# Side-chain swaps in a nanobody against an isochorismatase-like protein

The target is an isochorismatase-like domain-containing protein from Parachlamydiales.

Target sequence: MILPINLERSQTALLIIDMQDKIFATVDHGVDVLKAIFKTIKGFQALQIPIFISEQYPQGLGETLMDLKSLLRDQYSPWVKTTFSCLDDSIIKKYIEKSYIQQWVIVGLEAHICILQTAKGLLQAGKQVIVLNDAIASRSIYNFSIAIAEMRDLGIRISSSETILFELLKDSKQPEFKSISQMIKSCEC

Starting nanobody: QWQLVESGGGLVQAGGSLRLSCTASGFEVDTFIDAWYRQTAGNEREWVAFIILSGVINYAKSVKGRFTISRDNAKNTVYLQMNSLKPEDTAVYYCATFVVEPDSLDIYDYWGQGTPVTVSS

Computed backbone of the complex, before any changes:
Amino acid sequence: MILPINLERSQTALLIIDMQDKIFATVDHGVDVLKAIFKTIKGFQALQIPIFISEQYPQGLGETLMDLKSLLRDQYSPWVKTTFSCLDDSIIKKYIEKSYIQQWVIVGLEAHICILQTAKGLLQAGKQVIVLNDAIASRSIYNFSIAIAEMRDLGIRISSSETILFELLKDSKQPEFKSISQMIKSCEC
Amino acid sequence: QWQLVESGGGLVQAGGSLRLSCTASGFEVDTFIDAWYRQTAGNEREWVAFIILSGVINYAKSVKGRFTISRDNAKNTVYLQMNSLKPEDTAVYYCATFVVEPDSLDIYDYWGQGTPVTVSS
Repeated sequence: MILPINLERSQTALLIIDMQDKIFATVDHGVDVLKAIFKTIKGFQALQIPIFISEQYPQGLGETLMDLKSLLRDQYSPWVKTTFSCLDDSIIKKYIEKSYIQQWVIVGLEAHICILQTAKGLLQAGKQVIVLNDAIASRSIYNFSIAIAEMRDLGIRISSSETILFELLKDSKQPEFKSISQMIKSCEC
Repeated sequence: QWQLVESGGGLVQAGGSLRLSCTASGFEVDTFIDAWYRQTAGNEREWVAFIILSGVINYAKSVKGRFTISRDNAKNTVYLQMNSLKPEDTAVYYCATFVVEPDSLDIYDYWGQGTPVTVSS
């Protein structure tokens, strides 16, 4: 059962999961996913909302894509893990449990492994979890579809980058409205 | 400002090879996704290949093993080497670049005008 949630800038963070060279290389529709992640990063930066990023075993799977490092700059301070769920790493878990952040927006790879397991861990930690359908992927559309279905059954909110950016804006009179609206419209692929 | 110009198309026998080039002119910006698409008459454009700033590459299933995308950053040029061409590869080939401005909210899709490729049997 999915409950409606009201995203508040002061309670929300973005978590970018495992957008790494070797994992991304397996994704067929990677351009569209990467574009959605670009928009989400730029929108969250404009709204001054915190951004976190994880890396799975980067010595074996490569580091975060340079495409994202170039946007994140000083914000690029990755949570390095060997666990699939971020919440199964003791250091990451402590950070999340002690933070003021209650609403976690999730993007990245792979929907059916690290994303699904992290979303479950966040839900068990009492957090509101929002997964962006246009900004996640799996190697297989079958595994992707099953992951989405399971997350919905667990009460995890499935949304899109455009939806949550306008939800966080709330009002077209906000100073960020025009630039965010134009960014979203400029890349309608 | 930012312009993409394709070249290298033409008529070739089945089994032959062509090399397409896409040269960009304009401002240098961070974070690019470079891609090739193709389109036959009456159909939607289909994705062929991409290369991103990190150097990660992927191909559509129909061309994997036959086509190779590469990039020469010094020349601002993206290539598509097409080997073992089939009549089904006959299309107008377009290059595209997705540009992200790091210091603003500007994100742009740029498209070339296309270069025709005909593969005869």

Every structure and binding effect described here is a computed prediction, not a measurement.

## The edge around target M66 and R73

The first round makes the binder swaps D30L/L53V, and predicted affinity falls. In CDR1, leucine cannot keep D30's salt bridge to target R73. In CDR2, V53 retains a backbone hydrogen bond to target D67 but loses leucine's packing against M66 and D67. Either loss could be responsible, and the starting design stays.

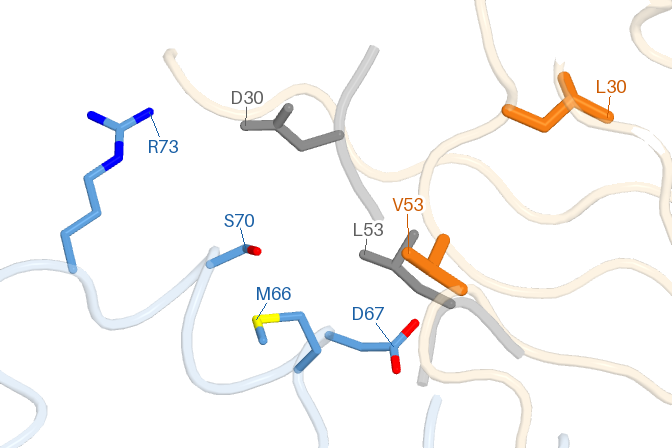
D30L/L53V near target M66, D67 and R73, with old side chains in gray, new ones in orange and target residues in blue. Dashes in these pictures mark polar contacts in a single prediction; the discussion ignores those that don't recur across predictions.

## CDR3 and the helices bearing target F38 and M183

With I107M, predicted affinity rises. Methionine keeps this CDR3 position's contacts with target F38, K39 and C187 and its backbone hydrogen bond to S186, while also reaching M183. The longer, flexible side chain probably fills this largely nonpolar site better. This becomes the best design so far.

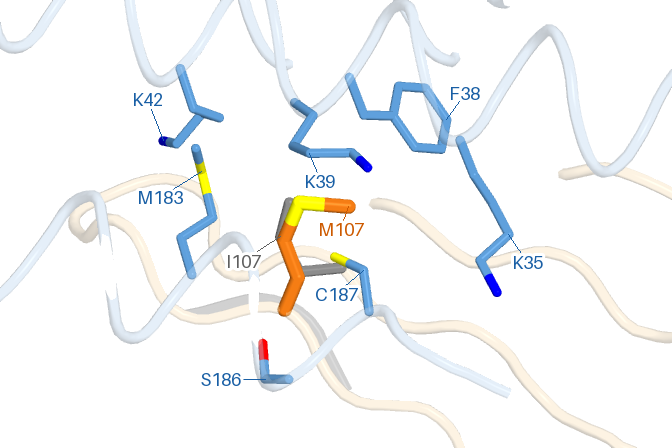
I107M among target F38, K39, M183 and C187.

M107Q gives lower predicted affinity. Glutamine still reaches target M183 and C187 but lets go of F38 and K39. Since it is about as long as methionine, the site seems to need nonpolar character as well as reach. M107 stays.

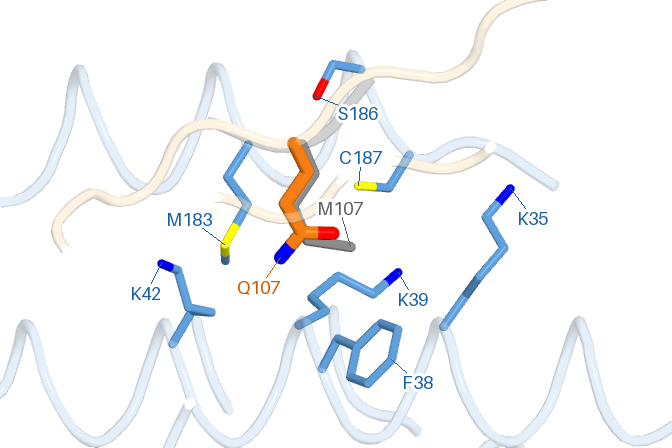
M107Q among target F38, K39, M183 and C187.

The next round combines L53T/V99A/D109Q, and predicted affinity is lower. T53 trades packing against target M66 and D67 for another hydrogen bond to D67. In CDR3, position 99 has no steady contact before or after, while Q109 turns a salt bridge with target K35 into a hydrogen bond and meets C189. Their separate effects are unclear, and none is kept.

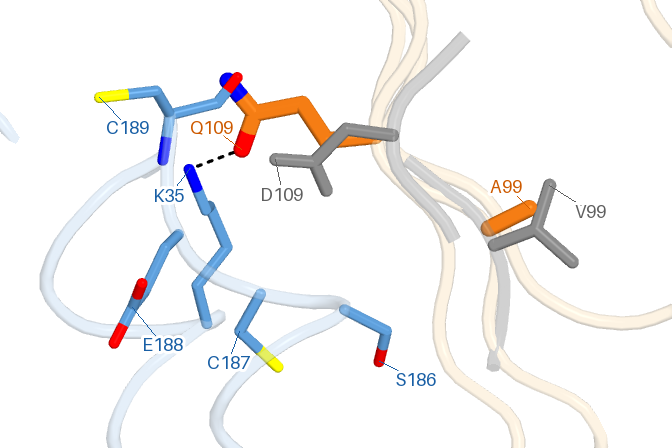
D109Q and V99A, shown with target K35, C187 and C189.

For P102L/D109Q, predicted affinity is higher. Q109 again hydrogen-bonds to target K35 and rests against C189. L102, also in CDR3, loses proline's backbone hydrogen bond to target K42 and only grazes R73. Nearby, binder F98 gains contact with target F38, and binder M107 with K42, though other contacts lapse. The loop may settle more favorably, but neither swap can take sole credit. Both enter the best design so far.

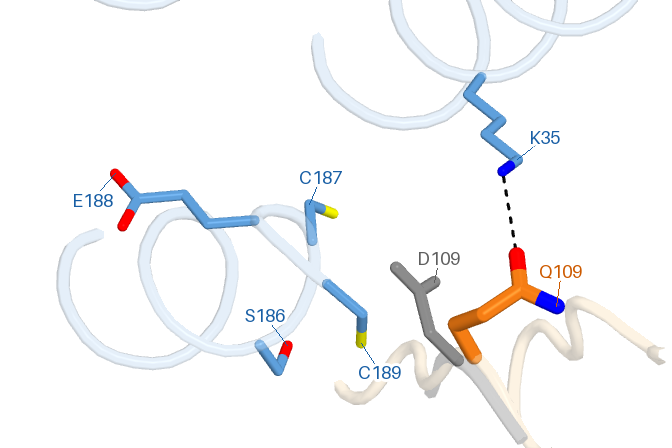
D109Q beside target K35 and C189.

## CDR2 between target A25 and D67

V56Y/Y108S makes predicted affinity fall sharply. Binder V56 fits against target D21, F24 and A25; tyrosine gives up D21 and hydrogen-bonds to the A25 backbone. Binder F50 and N58 also lose their respective contacts with target F24 and V27, suggesting that the large ring displaces its neighbors. In CDR3, serine only brushes target S186, where Y108 lay. Both swaps are dropped.

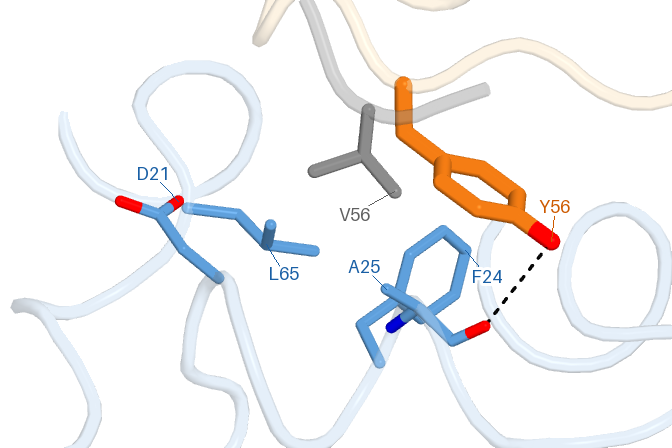
V56Y against target D21, F24, A25 and L65.

After F32T/L53T/Y108R, predicted affinity is lower than for the best design so far. Binder position 32 hardly meets target D67 in either form. T53 loses leucine's packing against target M66 and D67, and R108 makes only glancing contact with S186. The lost packing is a plausible cause, and the set is discarded.

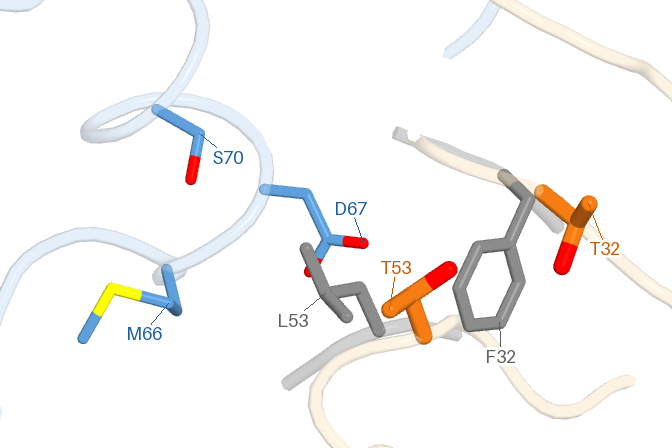
L53T and F32T near target M66, D67 and S70.

When L53T is made alone, predicted affinity falls. Threonine adds a hydrogen bond to target D67, but the packing against M66 and D67 disappears, as does binder S54's hydrogen bond to the M66 backbone. Polar groups must shed water to pair up, so the new bond may not repay those losses. L53 stays.

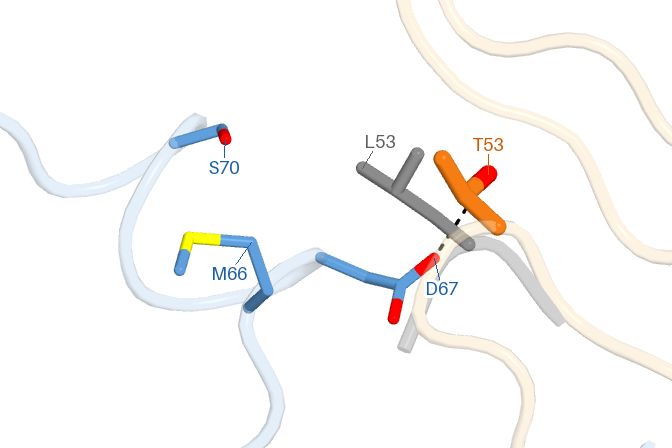
L53T beside target M66, D67 and S70.

The round with L53T/N58M/Y108N yields much lower predicted affinity. T53 makes the same trade as before. M58 leans on target A25 but lacks the amide that hydrogen-bonded to the V27 backbone, and N108 scarcely reaches target S186. The drop exceeds that of L53T alone, suggesting an added cost from one or both partners. None carries forward.

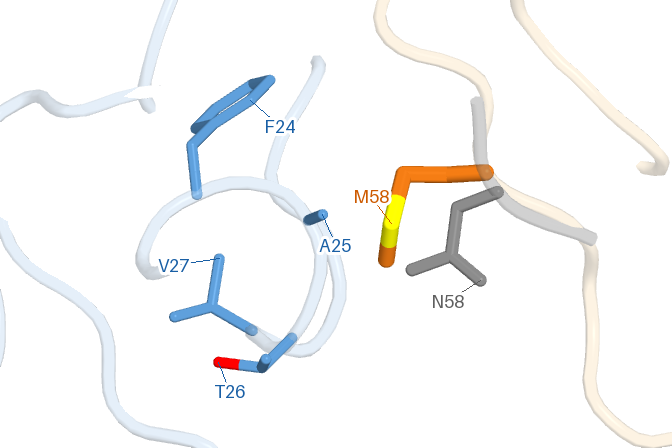
N58M beside target F24, A25, T26 and V27.

## CDR1 and CDR3 around target L71 and R73

With D103T, predicted affinity is lower. Binder D103 forms a salt bridge with target R73, whereas neutral threonine finds no lasting partner. No other contact changes, so the charge pair probably matters, and D103 is retained.

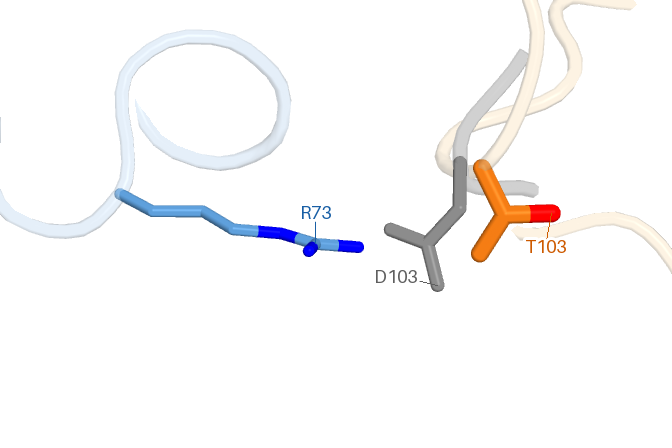
D103T near target R73.

Next comes T31L/L53T/Y108R, and predicted affinity rises. In CDR1, L31 gives up threonine's hydrogen bond to target D67, stays against F38 and D67, and extends to L71, which binder L102 now touches too. T53 and R108 shed packing as before. Those two swaps accompanied a fall when combined with F32T, so leucine spanning the target's nonpolar F38 and L71 is the likeliest explanation, although T31L is not tested alone. All three join the best design so far.

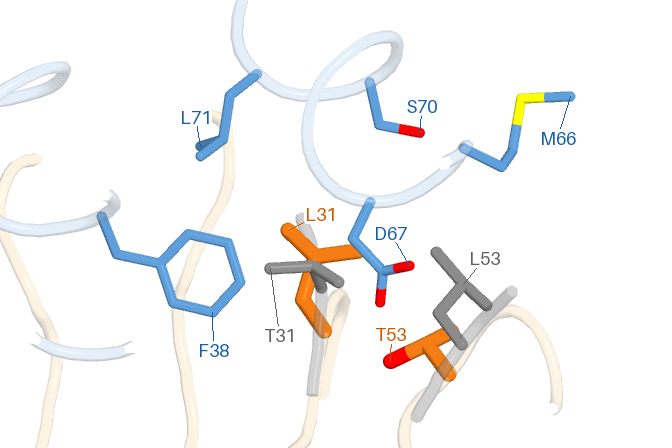
T31L and L53T with target F38, M66, D67 and L71.

L31F/D103L/L105F leaves predicted affinity far lower. F31 contacts target D67 and S70, abandoning F38 and L71. L103 forfeits the salt bridge to target R73, and F105 keeps most of leucine's contacts but loses target I180. The rigid rings may fit poorly where leucine sat, compounding the loss of charge. The set is dropped.

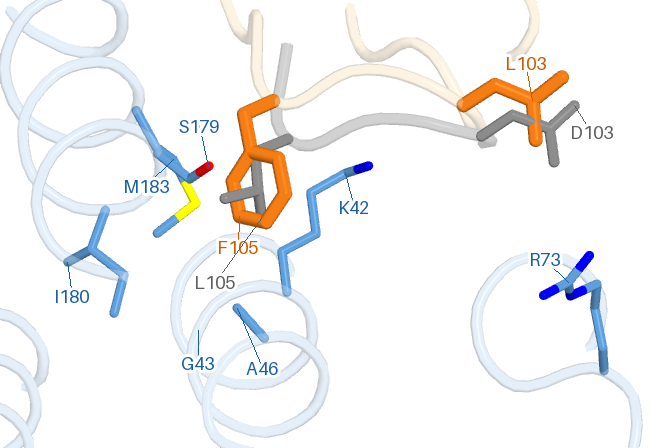
L105F and D103L with target K42, A46, R73, I180 and M183.

Under F50M/L102W, predicted affinity falls steeply. The swapped residues' own contacts do not explain it: M50 in CDR2 still meets target F24 and V31, and W102 still meets K42, S70 and L71. Elsewhere, contacts shift, with binder L31, I33 and I52 parting from target L71, V31 and F24, respectively. That hints at a poorer overall fit, and neither swap is kept.

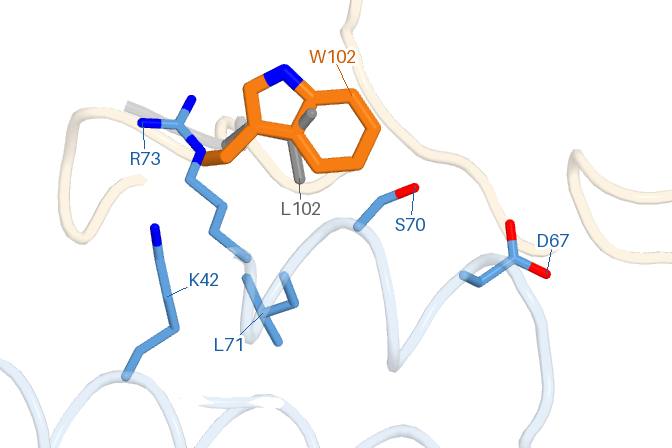
L102W near target K42, S70 and L71.

## The nonpolar surface at target F24, L34 and F38

For I52R/N58L/V100Q, predicted affinity is far lower, and the binder cannot be placed reliably, so its new contacts are unknown. Beforehand, binder I52 nestles among target F24, L34, L65 and D67, N58 hydrogen-bonds to the target A25 backbone, and V100 touches target F38. Putting charged or polar groups on this mostly nonpolar surface, while removing a hydrogen-bonding amide, could disrupt the interface. The best design so far stands.

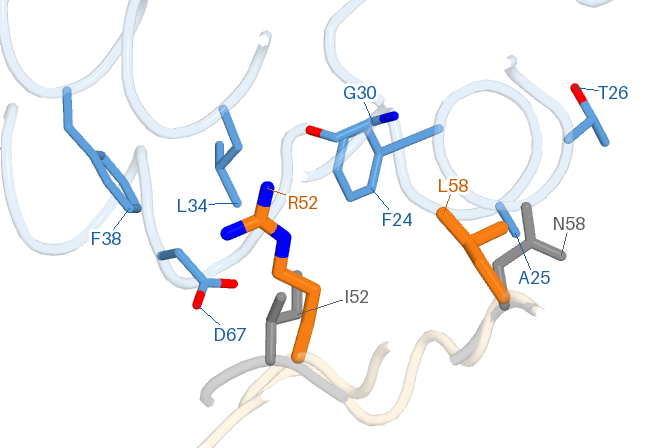
I52R and N58L, with the variant laid onto the earlier design's pose, near target F24, A25, L34 and D67.

## CDR3 beside target K35 and K42

E101D/Q109D leaves predicted affinity about the same. Binder position 101 bonds to target K42 through its backbone, which a shorter side chain can preserve. D109 restores the salt bridge to target K35 in place of a hydrogen bond, with no evident net benefit in this pairing. E101 and Q109 remain.

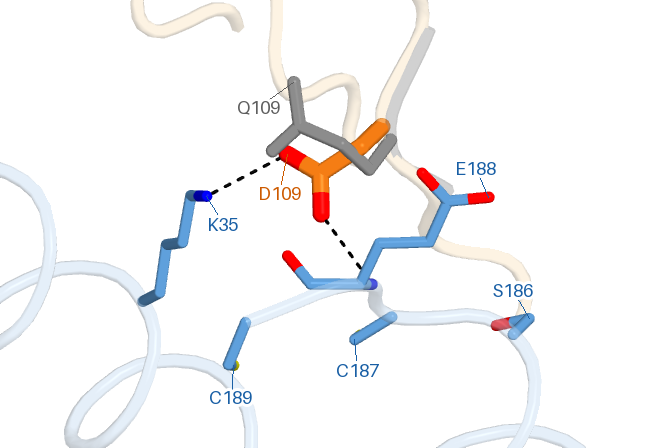
Q109D beside target K35, C187 and C189.

With M107E, predicted affinity falls. Glutamate forms a salt bridge with target K42 and keeps contact with F38, M183 and C187, but loses K39; binder L31 also slips off target L71. As with glutamine, placing a polar group among nonpolar neighbors probably costs more than it returns. M107 is kept.

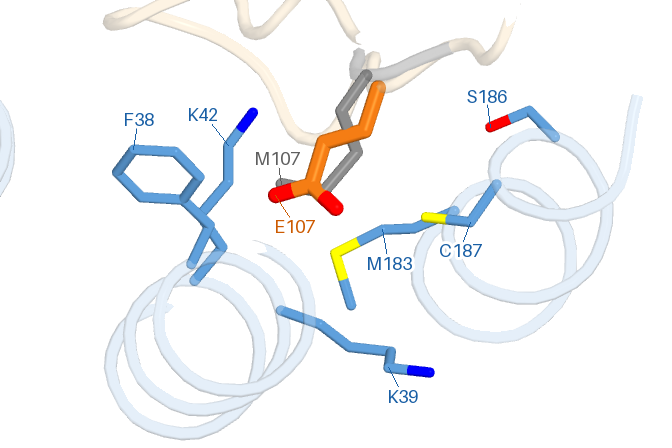
M107E among target F38, K39, K42 and M183.

## The whole interface

The best design overall carries T31L/L53T/P102L/I107M/Y108R/D109Q. Its predicted affinity is far higher than the starting nanobody's, and its interface is modelled with confidence.

Final sequence: QWQLVESGGGLVQAGGSLRLSCTASGFEVDLFIDAWYRQTAGNEREWVAFIITSGVINYAKSVKGRFTISRDNAKNTVYLQMNSLKPEDTAVYYCATFVVELDSLDMRQYWGQGTPVTVSS

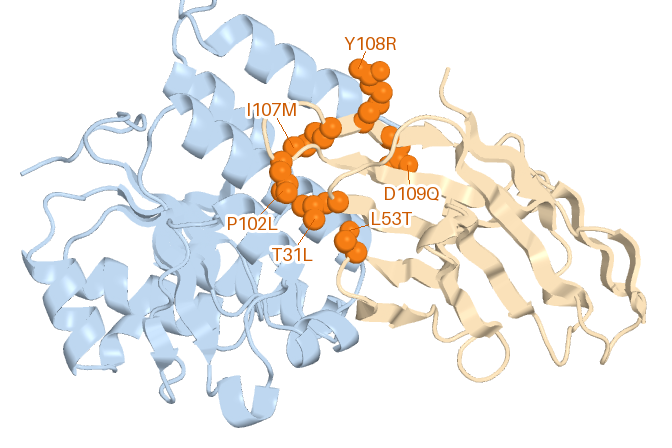
The final complex, with the target in pale blue, the binder in pale orange and side chains that differ from the start as orange spheres.

The predictions favor nonpolar side chains of well-matched size around target F38: leucine at binder position 31, reaching target L71, and methionine at 107, reaching target M183. Binder I33, F50, I52 and V56 cover the surface around target F24, V31 and L34, while binder F98, V100, L102 and L105 extend the packing along the helices. Several of these are supported only by contacts or combined swaps.

Among polar contacts, the predictions favor aspartate at binder position 103 facing target R73 and, less certainly, asparagine at 58 facing the target backbone. Position 109 appears to accept glutamine or aspartate. At 53, leucine is favored in the direct comparison, even though the final design carries threonine.

The predictions argue against polar or charged residues at binder position 107, even when a salt bridge forms. Combined swaps also suggest avoiding polar replacements at 52 and 100, and large aromatic rings at 31, 56, 102 and 105.